Designing a minibinder for a Vibrio nereis lysozyme inhibitor domain

The surface covered here is a stretch of beta strands and neighbouring loops on a C-type lysozyme inhibitor domain-containing protein from Vibrio nereis. The binder is a 73-residue helical miniprotein. All structures and binding effects below are model predictions, not experimental findings.

Target: MNSKWLTVGALASFVVGCAQSQHKTEYLTYHCEAEKSFEVAYFPEKESAILRVSGQPYPLIQVPSGSGARYILDDKTTAENAITLYTKGNEARLELEQSVYKNCKTD

Starting binder: NNSSEAYPSAEVRDMIQYMIDFIGLRINEDEDPEYTLALIEAFELLLRRLGLEDYLQDAGWLREDYEKKFGQQ

Modelled complex:
């Protein structure tokens, strides 16, 4: 009569939880001057983002900024291509290989 | 006209970033609002004199933070 410890059903839900950490990546599209655009997926818990421009992804890390947010290329060595994304609210500016994407806004 | 003509040197960009960070820190730390506003205005003047118009966007963001923090126009 003391076999009530057998809660056989309790274990299954724990294992399925591993797949829940794989969520869909949501990209915001920024539209800029001169009909330029780029997409960004933000990962606030990791203080990081993925920039996508012309189909090319660039991993970014967030760095301290006096206003808004600033992201730079996630490069553990020296980064020779300066990639900096500045954001605030719906607005952004992107510096990519000395090109500047200006007055960028997301819907 | 090419975007490379407007791209400032690394030294200039570092100086601009230092100014943004310094002013932002003063806003966040609730530092003297009259002095902080004067710093923002001086920063804007400097950017215009140096032809660094792209960075006026950052100065505008600092003004937004200033106004939200201190409630002044």
């Amino acid at each position: 009569m003391n076999s009530k410890w057998l809660t056989v059903g309790a274990l299954a839900s724990f294992v399925v939880g591993c797949a829940q950490s794989q969520h869909k990546t949501e990209y915001l599209t920024y539209h800029c001057e001169a009909e330029k655009s780029f997409e960004v997926a933000y990962f606030p818990e990791k203080e990081s983002a993925i920039l996508r421009v012309s189909g090319q992804p660039y991993p970014l890390i967030q760095v301290p900024s006096g206003s808004g947010a600033r992201y730079i290329l996630d490069d553990k060595t020296t980064a020779e291509n300066a990639i900096t994304l500045y954001t605030k609210g719906n607005e952004a500016r992107l510096e990519l290989e000395q090109s500047v994407y200006k007055n960028c806004k997301t819907d | 006209n090419n975007s490379s003509e407007a791209y400032p040197s690394a030294e200039v960009r570092d100086m601009i970033q230092y100014m943004i960070d310094f002013i932002g820190l003063r806003i966040n730390e609730d530092e003297d609002p009259e002095y902080t506003l004067a710093l923002i205005e001086a920063f804007e003047l400097l950017l215009r004199r140096l032809g660094l118009e792209d960075y006026l966007q950052d100065a505008g963001w600092l003004r937004e933070d200033y106004e939200k923090k201190f409630g002044q126009q």

Each step edits the binder and is compared with the parent sequence, meaning the best design so far.

D54S shortens and neutralizes an aspartate in the binder's third helix. Its contacts are unknown, because the starting design cannot be placed reliably on the target. Is the edit worth making? Probably not; binding is predicted to fall. The variant cannot be placed either, so no contact explains the drop, and Asp54 stays.

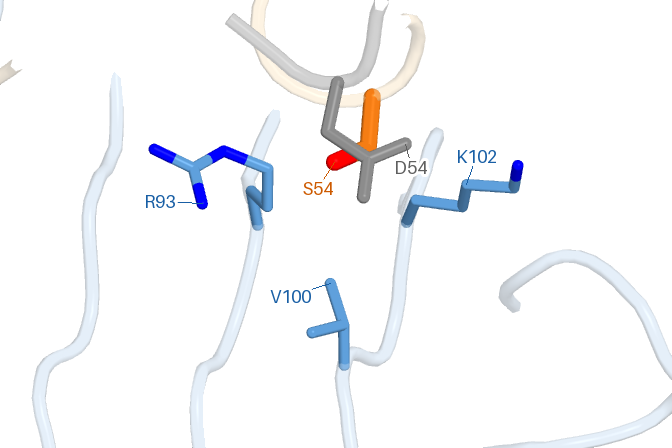
D54S near target Arg93, Val100 and Lys102, with the old side chain gray, the new one orange and target residues blue. Each close-up shows one of several predicted models, with close polar atoms joined by dashes; the discussion ignores those that don't recur across predictions.

Q17D puts an acid in the first helix, replacing a glutamine whose contacts are likewise unknown. Does the variant gain or lose predicted affinity? It gains, and becomes the parent sequence. A definite pose emerges in which Asp17 lies against target Arg70 and Tyr86, forming a salt bridge with the arginine and a hydrogen bond with the tyrosine. These pairings probably help locate the helix.

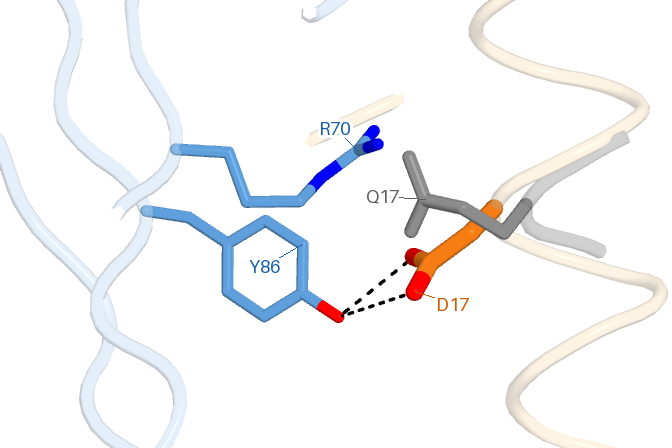
Q17D with target Arg70 and Tyr86.

I20W, Q57A and W61L come together. In the first helix, Ile20 rests on target Gly66. In the third, Gln57 hydrogen-bonds to the target backbone at Ala92 and Asn103, while Trp61 spreads over target Tyr86, Thr87, Lys88, Glu91 and Ala92. Is complex formation favored or disfavored? It is predicted to be strongly disfavored, and the set is dropped. The pose becomes uncertain. Losing the broad tryptophan ring is a plausible cause, though the edits cannot be separated.

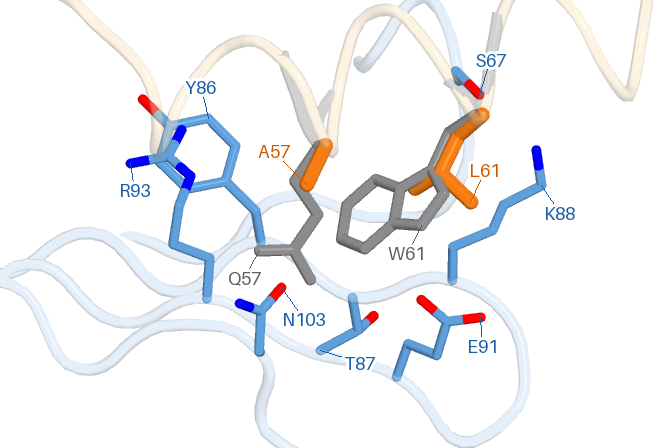
W61L and Q57A laid onto the parent's pose, near target Ser67, Tyr86, Lys88, Glu91 and Arg93.

The next step combines Y7Q, D17F, D21Q and D54M. The binder's loop residue Tyr7 touches target Glu95, Gln98 and Val100; Asp17 and Asp21 pair with target Arg70, and Asp54 with target Lys102. Is this variant a stronger binder? No, it is predicted to be weaker and is set aside. No dependable pose remains. Stripping acids from a positively charged surface may contribute, but no single edit can be blamed.

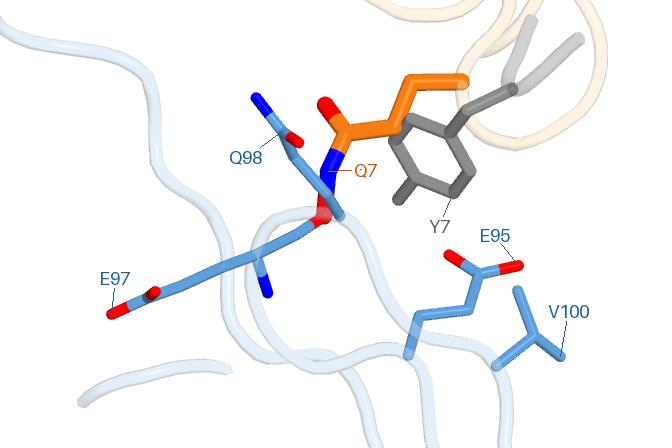
Y7Q with target Glu95, Glu97, Gln98 and Val100.

L62S replaces a third-helix leucine that leans on target Ser67. Should it be prioritized? No; predicted binding falls sharply, so Leu62 stays. The variant has no settled position on the target. Small, polar serine probably cannot fill the space beside the target loop, and may support the helix less well.

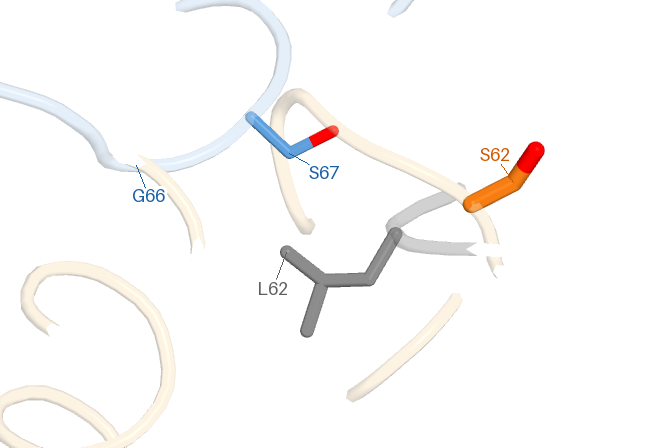
L62S laid onto the parent's pose beside target Gly66 and Ser67.

R13K, N28R and Q72N are made at once. First-helix Arg13 forms a salt bridge with target Glu95, while Asn28 in that helix and Gln72 in the tail have no lasting target contact. Is the variant a downgrade? No, it is a large predicted upgrade, and all three edits carry forward. Lys13 keeps the salt bridge and adds a hydrogen bond to target Tyr86. Arg28 reaches the backbone of target Gly66, and Asn72 stays free. Binder Asp54 and Gln57 also gain hydrogen bonds to target Arg93, though some other contacts lapse. The new polar links may explain the gain, but the credit belongs to the set.

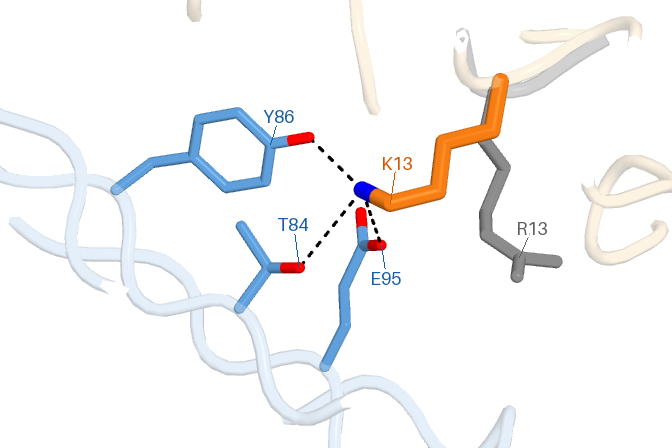
R13K with target Thr84, Tyr86 and Glu95.

E64F changes a third-helix glutamate that pairs with target Lys88 but also sits near the like charge of target Glu91. Is it worth making? Probably not; a large loss of binding is predicted, and Glu64 is kept. The pose is no longer reliable. The salt bridge apparently outweighs the repulsion, and an aromatic ring is a poor match for these charged neighbours.

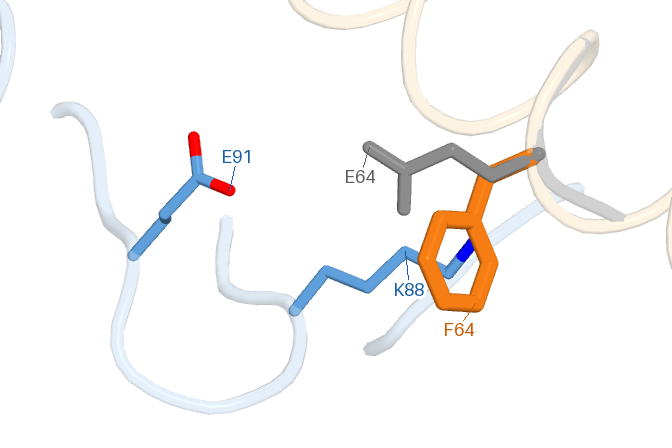
E64F laid onto the parent's pose near target Lys88 and Glu91.

Y7F, G24S, R28Y and D65Q form one step. Tyr7 hydrogen-bonds to target Glu95, first-helix Gly24 grazes target Gly66, and Arg28 bonds to that glycine's backbone. Third-helix Asp65 engages target Ser67 and Lys88. Does predicted affinity rise or fall? It falls steeply, and none of the edits is kept. With no trustworthy pose, lost polar contacts and crowding at position 24 are both possible causes.

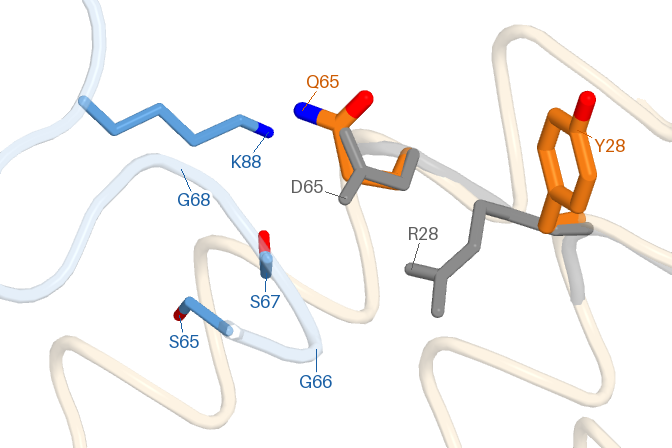
R28Y and D65Q laid onto the parent's pose, near target Ser65, Gly66, Ser67, Gly68 and Lys88.

K13I replaces the binder lysine that links target Tyr86 and Glu95. Does it favor complex formation? No, the prediction is strongly against it, so Lys13 remains. The binder loses its defined placement. Isoleucine can form neither a side-chain hydrogen bond nor a salt bridge, which suggests this position needs a long, positive side chain.

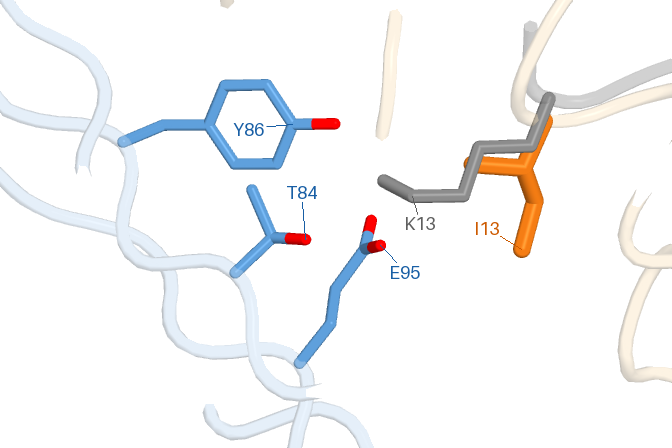
K13I with target Thr84, Tyr86 and Glu95.

D58T edits a third-helix aspartate paired with target Arg93. Is the variant a stronger binder? No, it is predicted to be much weaker and is discarded. Thr58 touches target Tyr86 but not Arg93. Other contacts shift, with binder Gln57 losing its bond to Arg93 and Glu64 its salt bridge to target Lys88. Threonine seems to offer too little in return, and its branched shape is also less suited to a helix.

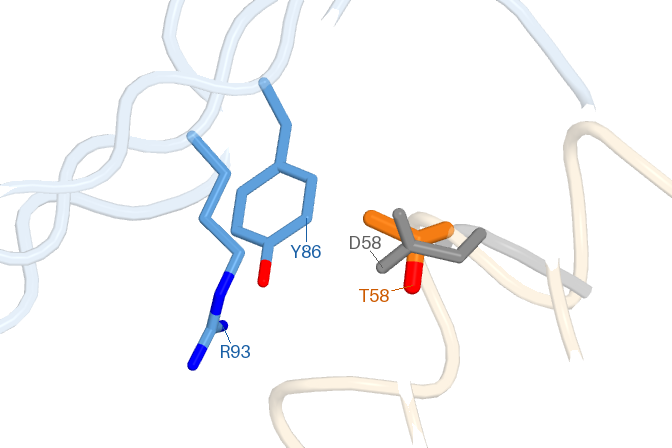
D58T with target Tyr86 and Arg93.

E5M, D17Q and Q57E arrive together. The binder's loop residue Glu5 pairs with target Lys102, Asp17 contacts target Arg70 and Tyr86, and Gln57 bonds to target Arg93. Do they deserve priority? No; predicted binding drops a long way, and the parent sequence stands. Met5 finds no stable partner. Gln17 still touches Arg70 and bonds to Tyr86, but binder Lys13 loses its own bond to that tyrosine. Glu57 pairs with Arg93 while approaching target Glu91, so repulsion may be part of the cost.

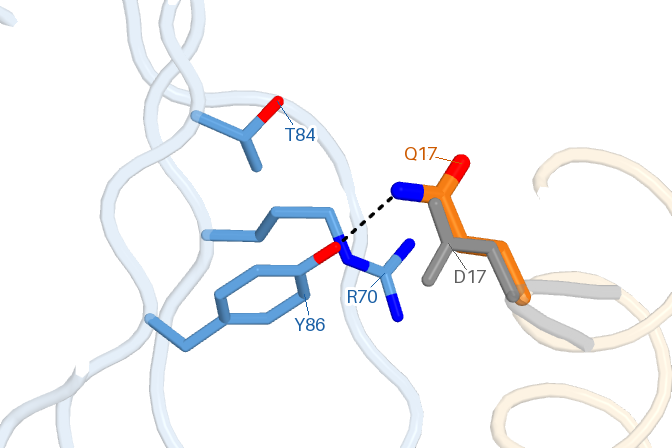
D17Q with target Arg70, Thr84 and Tyr86.

E5D shortens the binder glutamate that reaches target Lys102, keeping its charge. Is that a downgrade? No, the prediction is essentially a lateral move, and Glu5 stays. Asp5 makes no persistent contact, so this peripheral salt bridge appears to matter little.

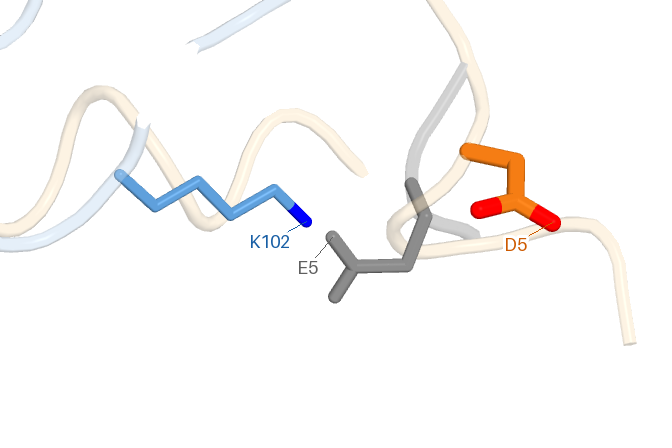
E5D with target Lys102.

D58L returns to the binder aspartate paired with target Arg93. Is it worth making? Probably, yes. A gain in binding is predicted, and this variant becomes the parent sequence. Leu58 packs against both target Tyr86 and Arg93, while binder Asp54 switches its salt bridge from target Lys102 to Arg93. Leucine is larger and more helix-friendly than threonine, which may let it repay the lost charge with nonpolar contact.

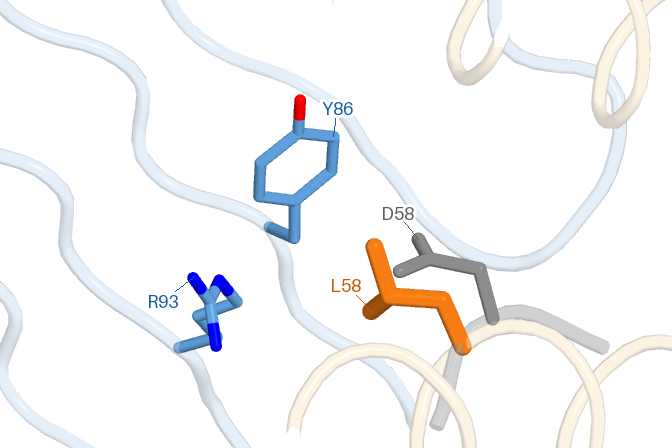
D58L with target Tyr86 and Arg93.

Y7L, D17L, I20H and Q57F are tried as a group. Tyr7 lies on target Glu95 and Val100, bonding to the glutamate, and Asp17 engages target Arg70 and Tyr86. Ile20 rests on target Gly66, and Gln57 bonds to the backbone of target Ala92. Is affinity gained or lost? A gain is predicted, and all four edits are kept. Leu7 retains the packing without the hydrogen bond, and Leu17 lies along Arg70, which binder Asp21 still pairs with. His20 adds a bond to the backbone of target Ser67, and Phe57 covers target Tyr86 and Arg93. Better packing may outweigh the polar contacts given up, although no edit is tested alone.

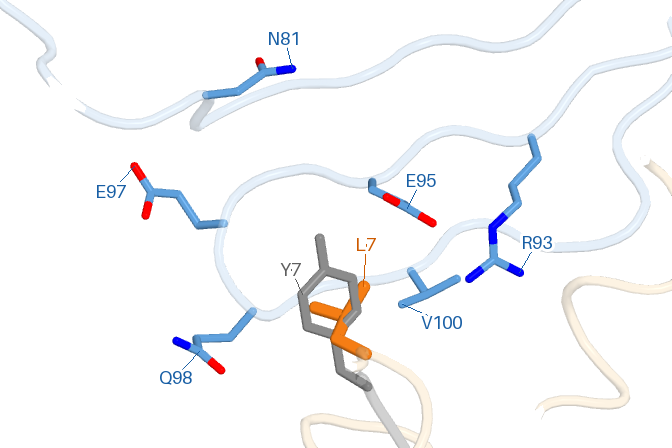
Y7L with target Arg93, Glu95, Glu97, Gln98 and Val100.

G24K, R28H and E64D are combined. Gly24 just brushes target Gly66, Arg28 bonds to its backbone, and Glu64 pairs with target Lys88. Is complex formation favored? It is predicted to be heavily disfavored, so the parent sequence is unchanged. Lys24 presses on Gly66, His28 loses contact, and Asp64 hardly reaches Lys88. Binder Asp21 also loses its salt bridge to target Arg70. Added bulk at 24 and shorter reach at 28 and 64 could each contribute.

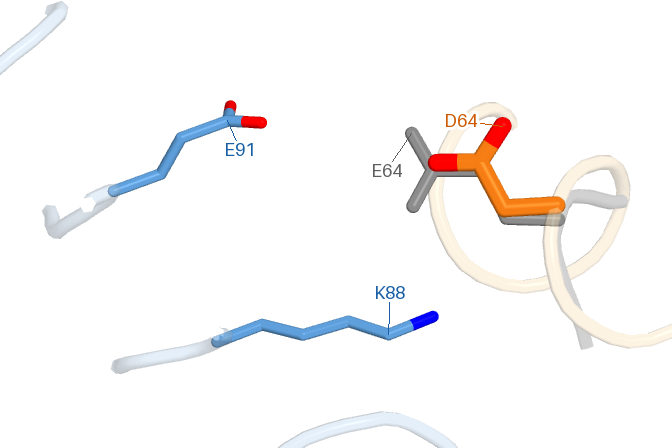
E64D with target Lys88 and Glu91.

G24N alone adds a side chain where the binder's glycine skims target Gly66. Does it make a stronger binder? No, a far weaker one is predicted, and Gly24 stays. Asn24 contacts Gly66, but binder Arg28 loses its bond there and Leu62 leaves target Ser67. The side chain probably holds the loop away, in keeping with the losses in the sets containing serine or lysine here.

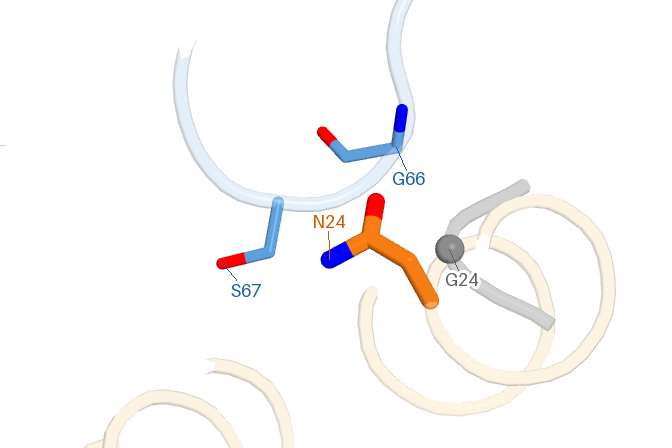
G24N with target Gly66 and Ser67.

The best design overall carries Y7L, R13K, Q17L, I20H, N28R, Q57F, D58L and Q72N. It is predicted to bind far better than the start, with a well-defined interface.

Final binder: NNSSEALPSAEVKDMILYMHDFIGLRIREDEDPEYTLALIEAFELLLRRLGLEDYLFLAGWLREDYEKKFGNQ

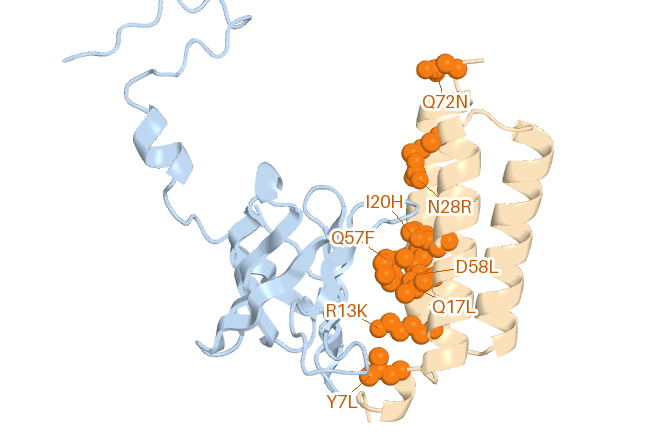
The final complex, with the target pale blue, the binder pale orange and side chains that differ from the start as orange spheres.

On the target's strands, the predictions favor large hydrophobic side chains: binder Phe57, Leu58 and Trp61 around Tyr86, with Leu17 on Arg70 and Leu7 on Glu95 and Val100. Around these they favor complementary charges, with binder Lys13 facing Glu95, Asp21 facing Arg70, Asp54 facing Lys102, and Glu64 and Asp65 facing Lys88. At the target's Gly66 and Ser67 loop, they favor backbone hydrogen bonds from binder His20 and Arg28, packing from Leu62, and the room left by Gly24.

Single edits give the clearest warnings: avoid isoleucine at binder position 13, asparagine and probably other bulk at 24, serine at 54 or 62, threonine at 58 and phenylalanine at 64. The preferences at 7, 20, 21, 28, 57, 61 and 65, and for leucine at 17, rest on grouped edits and modelled contacts, so they are less certain.